Researcher: The site on Excinuclease ABC subunit A mixes an aromatic ring and other nonpolar surfaces with acidic and basic side chains. How does a nanobody cover the greasy parts while accommodating the charges?

The target sequence is: MIKSFSDKETRALFEGRRVRRFQAIEAQAARRLQFLDSATRIEDLMLRPSHRFEALSGKRKGQYSIRINDQWRLCFRFADGDAFDVEIVDYH

The starting nanobody is: QVQLVESGGALVQPGGSLRLSCAASGFTSSIIVMRWYRQAPGKEREWVAGIWIRNRLTSYEDSVEGRFTISRDDARNTVYLQMNSLKPEDTAVYYCAARVRVPGSVGVQYWGQGTQVTVSS

This is the structural model for those sequences.
């Protein structure tokens, strides 16, 4: 389950509020947040190939991502069935 | 605090339909999302479907998408799971859950007691 956000706008979207920055991706981003929040094991996040689950490197070493669309990803840490520091990130 | 009561579980034949209900009571204005989970004998509990309360967006686990529909009755704080084209592998105890906002945190999840669905000839 999601236990923390690193970003106020991502948290607002998770709570069902409108977020101008995410207006174009609102439905896709909300569905990806639901997918992440429903997971109980890291393997659950690998089940959908279109989500392109990956472990990140560099500045985000220790984080994972899943795809929202070609331009946006959901980044997070994952431990013991819980997701932390959840953030929607522009990957342009 | 939120209380959740599931109903509608039954024995049905393969290919049949069934509608589950989950009534929420208590501090229901703080509910962010309502969900259905299921647990088959000897398996871990798995997520099935969810509905966001404010924007009414829905999502489904791949194996049920196109067969199951989650919906909400706003006036009654009740969500439904319409299950069509039921298969023996859908046999499980079905649990309702609600993710509730708590000040100073991302929130907690409350669980119902579950309702048994059995798909057998």

Modeller: Its variants offer clues, though every structure and effect on binding here is a prediction model's presumably sensible estimate, and none is measured. Each trial makes one or more swaps in the parent, the best design so far. Numbering is sequential along each chain and follows no antibody scheme.

Researcher: What does swapping the binder's arginine 35 to phenylalanine do in CDR1?

Modeller: Predicted affinity is lower. Arg35 hydrogen-bonds to the target's Gln34 and forms a salt bridge with Asp37, whereas the ring only rests against Gln34. The binder's Ile32 and Trp52 also lose the target's Phe14. In this parent, new salt bridges to the target's Arg31 apparently fail to compensate.

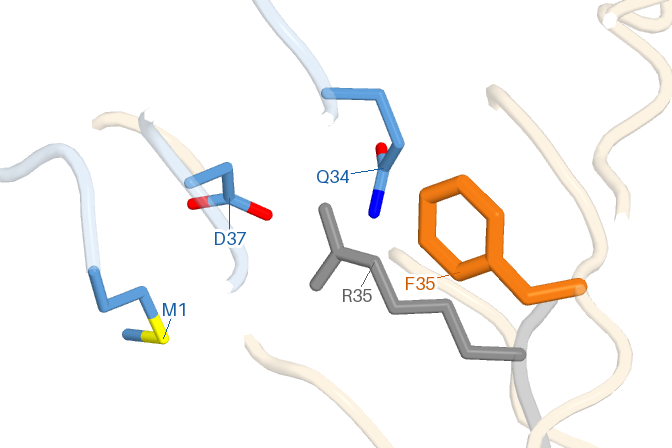
Arginine 35 to phenylalanine, with the old side chain gray, the new one orange, and target residues including Gln34 and Asp37 blue. These views use one predicted model apiece and draw its polar contacts as dashes; some don't hold up in repeat predictions, and the text doesn't count them.

Researcher: And isoleucine 32 to serine, in the same loop?

Modeller: Computed binding goes down sharply. Ile32 lies against the target's Phe14 and Glu15, and the serine variant has no reliable placement. A small polar group probably cannot replace that nonpolar cover.

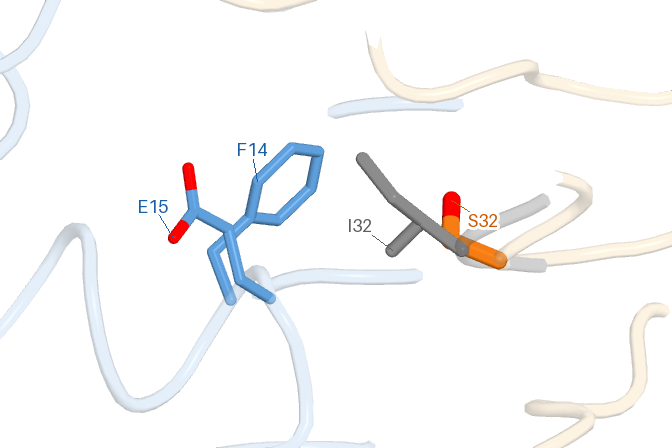
Isoleucine 32 to serine, beside the target's Phe14 and Glu15.

Researcher: What about arginine 99 to tyrosine in CDR3?

Modeller: That variant is predicted to bind far more weakly. Arg99 touches the target's Met1 and Phe14, hydrogen-bonds to the Ile2 backbone and pairs with Asp37. Tyrosine leaves the binding arrangement uncertain, plausibly because it lacks arginine's charge and flexible reach.

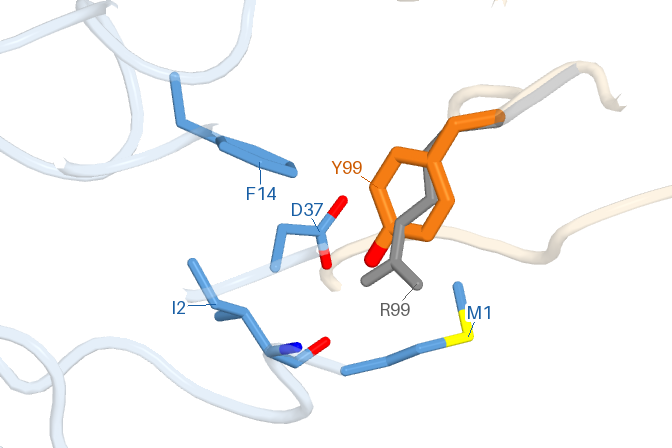
Arginine 99 to tyrosine, overlaid on the parent's pose near the target's Met1, Ile2, Phe14 and Asp37.

Researcher: Suppose we combine asparagine 55 to leucine, threonine 58 to aspartate and valine 106 to alanine?

Modeller: Predicted affinity increases, and this becomes the parent. In CDR2, Asn55 only grazes the target's Gly16, while leucine settles against Gly16 and Glu26. Asp58 keeps threonine's backbone hydrogen bond to the target's Arg31. In CDR3, Ala106 retains the target's Lys3 and Phe5 and trades Ser4 for Ile2. Better packing may contribute, but no single swap can take the credit.

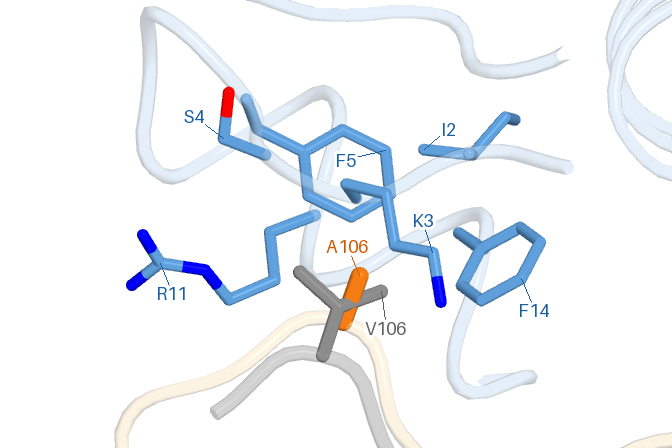
Valine 106 to alanine, with the target's Ile2, Lys3, Ser4 and Phe5.

Researcher: From there, what does alanine 106 to tryptophan give?

Modeller: Computed binding goes down. The indole gives up alanine's contacts with the target's Ile2, Lys3 and Phe5 and meets Arg11 and Glu15 instead, suggesting that it is too large for the original spot.

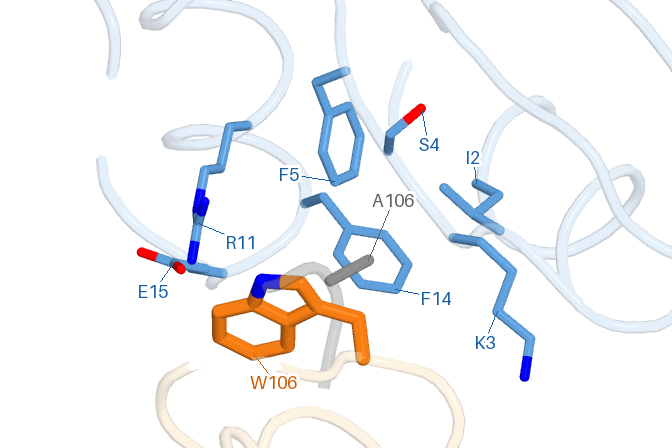
Alanine 106 to tryptophan, with the target's Ile2, Lys3, Phe5, Arg11 and Glu15.

Researcher: How does arginine 99 to tryptophan fare?

Modeller: Predicted affinity is much lower, and the complex has no dependable geometry. Like tyrosine, tryptophan offers a broad surface but no charge for the target's Asp37, which may explain their shared outcome.

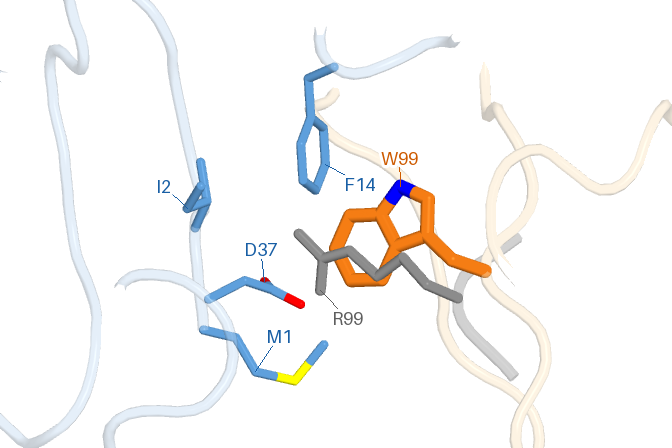
Arginine 99 to tryptophan, near the target's Met1, Phe14 and Asp37.

Researcher: Take isoleucine 32 to phenylalanine, arginine 35 to phenylalanine and tryptophan 52 to glycine together.

Modeller: Computed binding goes down steeply. Phe32 still covers the target's Phe14 and Glu15, but the salt bridge to Asp37 disappears. Trp52 in CDR2 spans the target's Phe14, Ala30, Leu33 and Gln34, while glycine hardly reaches Gln34. Removing that large ring is a plausible cost, though this trial does not isolate it.

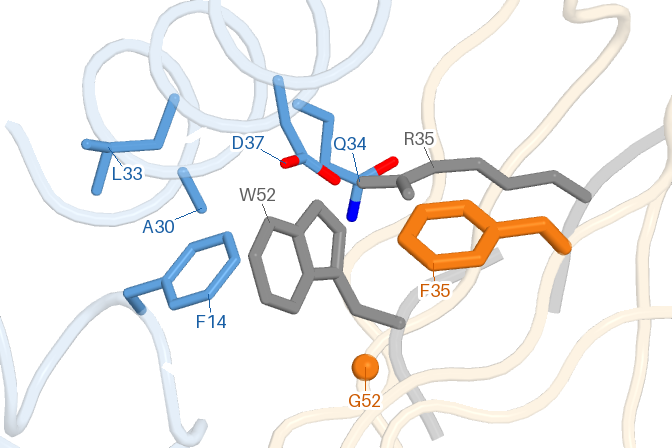
Tryptophan 52 to glycine and arginine 35 to phenylalanine, facing the target's Phe14, Ala30, Leu33, Gln34 and Asp37.

Researcher: What happens with leucine 55 to valine?

Modeller: Predicted affinity decreases greatly. Leucine reaches the target's Gly16 and Glu26, while the valine variant cannot be placed with confidence. Valine is shorter and branches nearer the backbone, so shape seems to matter beyond greasiness.

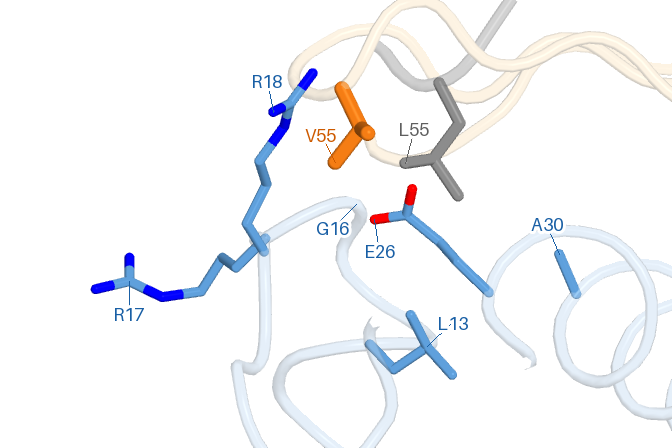
Leucine 55 to valine, near the target's Gly16 and Glu26.

Researcher: And valine 33 to isoleucine in CDR1?

Modeller: It is predicted to bind more tightly, and the swap is carried forward. Valine only brushes the target's Gln34, whereas isoleucine leans on Phe14. The extra carbon probably improves nonpolar cover of that ring. The binder's Leu57 also gains contact with the target's Arg31.

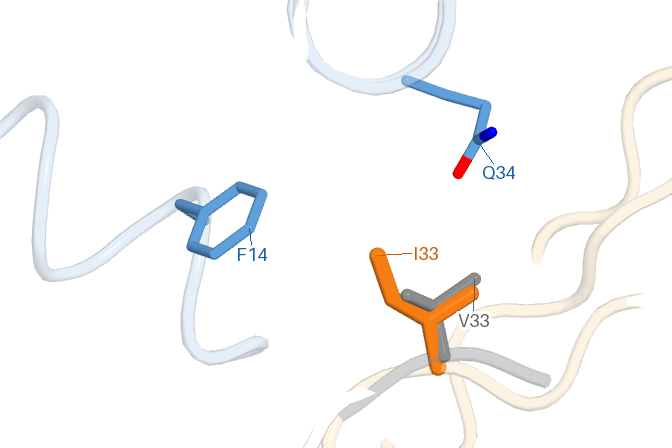
Valine 33 to isoleucine, with the target's Phe14 and Gln34.

Researcher: What does arginine 101 to proline do in CDR3?

Modeller: Predicted affinity decreases. Arg101 forms a salt bridge with the target's Glu15, despite sitting near the like charge of Arg17. Proline scarcely meets Glu15, and losing the attraction apparently outweighs any relief from repulsion.

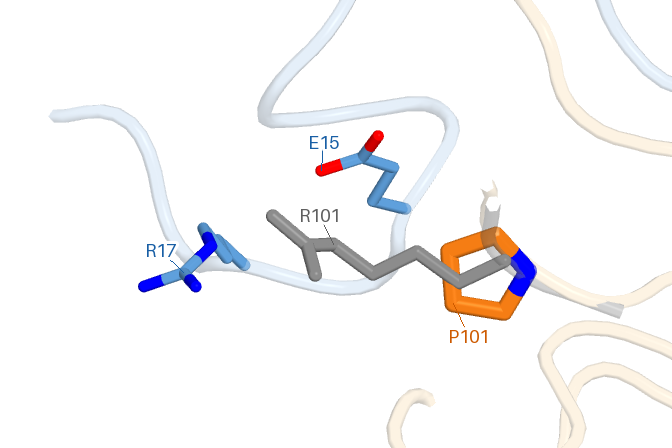
Arginine 101 to proline, beside the target's Glu15 and Arg17.

Researcher: How about isoleucine 32 to glutamate?

Modeller: Computed binding goes far down. Glutamate keeps little of isoleucine's contact with the target's Phe14 and Glu15, and contacts elsewhere rearrange. A carboxylate is probably a poor neighbour for both a nonpolar ring and another acid.

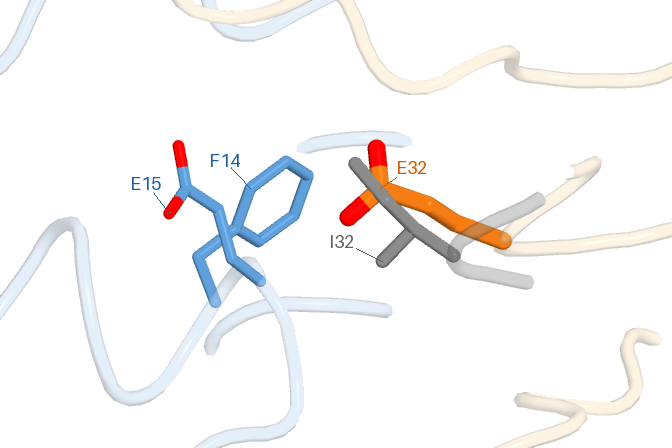
Isoleucine 32 to glutamate, facing the target's Phe14 and Glu15.

Researcher: And arginine 99 to lysine?

Modeller: The variant is predicted to bind more weakly. Lysine keeps the target's Phe14 and the Asp37 salt bridge, but loses Met1 and the hydrogen bond to the Ile2 backbone. Charge seems to do part of the job, with arginine's longer, forked side chain supplying the rest.

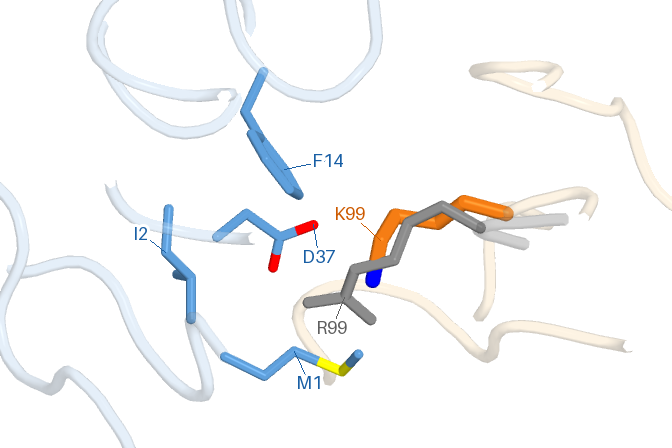
Arginine 99 to lysine, with the target's Met1, Ile2, Phe14 and Asp37.

Researcher: What comes of serine 59 to tyrosine in CDR2?

Modeller: Predicted affinity is far lower. Serine touches the target's Arg31, and tyrosine adds the target's Gln34, Phe35 and Arg48. However, the binder's Trp47 loses Gln34, and its Asp58 loses the backbone hydrogen bond to Arg31. The ring may gain its contacts by displacing its neighbours.

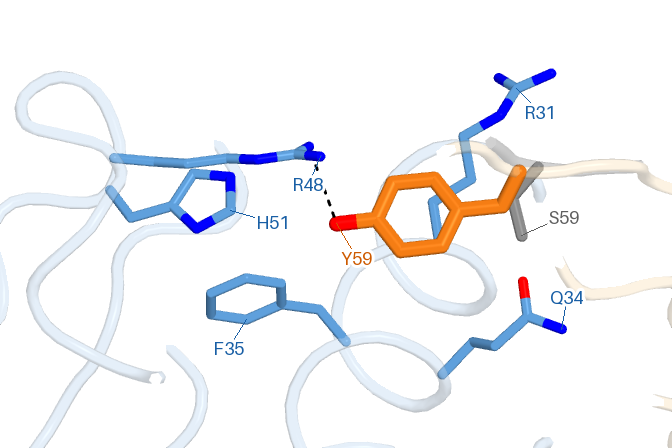
Serine 59 to tyrosine, among the target's Arg31, Gln34, Phe35 and Arg48.

Researcher: What about arginine 101 to lysine?

Modeller: Computed binding is essentially unchanged, so the parent keeps arginine. Lysine preserves the packing and salt bridge with the target's Glu15, suggesting that either positive side chain serves here.

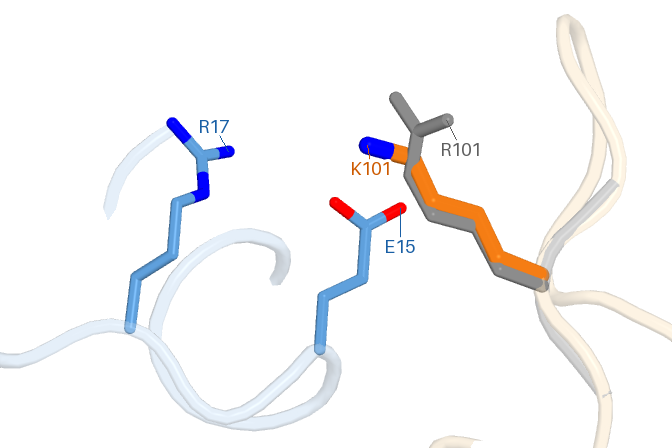
Arginine 101 to lysine, near the target's Glu15 and Arg17.

Researcher: Suppose we combine isoleucine 32 to tyrosine, aspartate 58 to tryptophan and arginine 99 to tryptophan?

Modeller: Predicted affinity decreases sharply. The old residues engage the target's Phe14, Glu15, Arg31 and Asp37, among others, but the new contacts are too uncertain to read. Trp99 is very costly alone in an earlier parent and could suffice, leaving the other swaps' effects unknown.

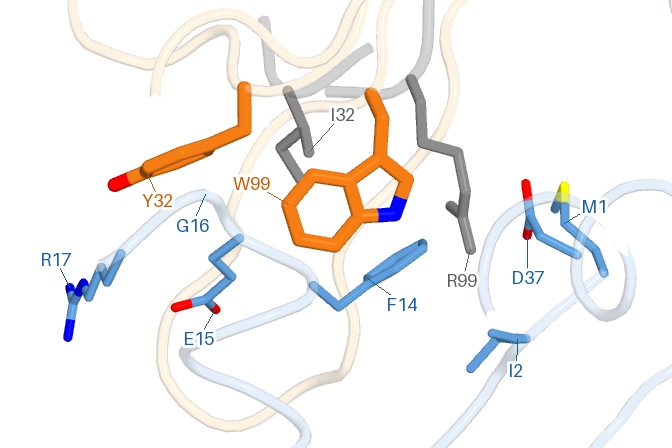
Arginine 99 to tryptophan and isoleucine 32 to tyrosine, with the target's Phe14, Glu15 and Asp37.

Researcher: What does arginine 35 to phenylalanine do in the current parent?

Modeller: Predicted affinity is higher, and the swap is kept. The ring again trades polar bonds to the target's Gln34 and Asp37 for packing against Gln34. The binder's Asp58 gains a salt bridge to the target's Arg31, although Ile32 loses the target's Phe14 and Arg99 loses its bond to the Ile2 backbone. Perhaps Asp58 and Ile33, both absent in the first trial, make the trade worthwhile, but the contacts do not fully explain the reversal.

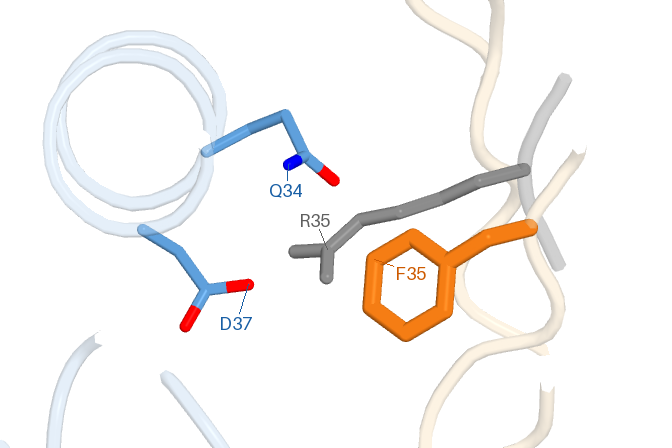
Arginine 35 to phenylalanine, beside the target's Gln34 and Asp37.

Researcher: And arginine 99 to valine?

Modeller: Computed binding goes down heavily, with no trustworthy placement. Short, neutral valine presumably cannot span the target's Met1 and Phe14, and it removes this parent's remaining salt bridge to Asp37.

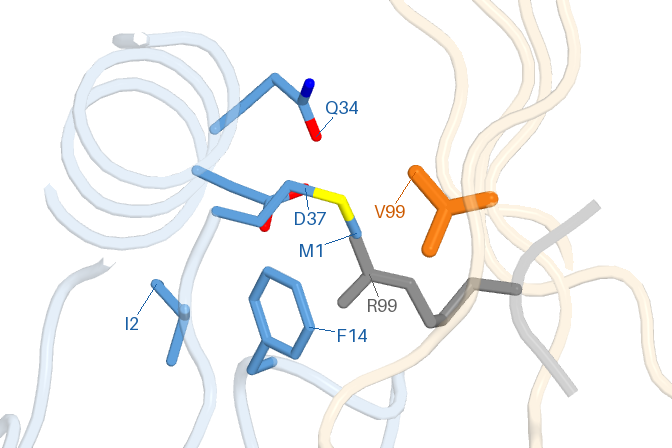
Arginine 99 to valine, near the target's Met1, Phe14 and Asp37.

Researcher: Which design is best overall?

Modeller: The one combining valine 33 to isoleucine, arginine 35 to phenylalanine, asparagine 55 to leucine, threonine 58 to aspartate and valine 106 to alanine. It is predicted to bind far more tightly than the start, with a confidently modelled interface.

Its sequence is: QVQLVESGGALVQPGGSLRLSCAASGFTSSIIIMFWYRQAPGKEREWVAGIWIRLRLDSYEDSVEGRFTISRDDARNTVYLQMNSLKPEDTAVYYCAARVRVPGSAGVQYWGQGTQVTVSS

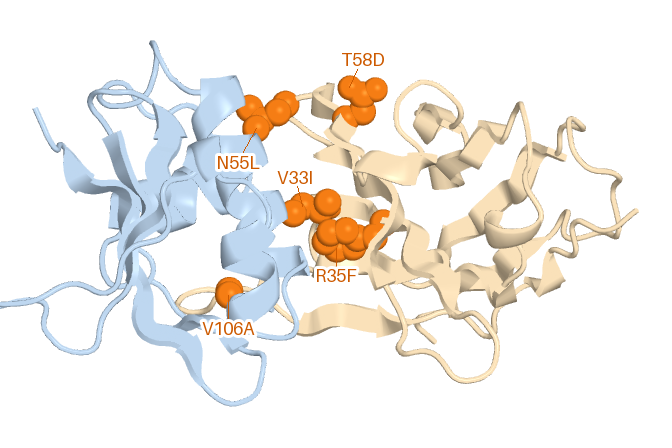
The whole final complex, with the target pale blue, the binder pale orange and side chains that differ from the start as orange spheres.

Researcher: So what does this target want from a binder?

Modeller: The predictions favor nonpolar cover around the target's Phe14 and Glu15, supplied by the binder's Ile32, Ile33 and Trp52. They also favor well-placed positive charges: arginine specifically at 99 for the target's Asp37, and arginine or lysine at 101 for Glu15.

Elsewhere on the binder, the preferred combination has leucine at 55, a small side chain at 106 and aspartate at 58 facing the target's Arg31, though aspartate's own contribution is not isolated. Phenylalanine at 35 helps only in the later parent, so it needs judging alongside the other swaps.

The predictions disfavor small polar or acidic residues at 32, valine at 55, proline at 101, bulky rings at 59 or 106, and uncharged replacements for Arg99.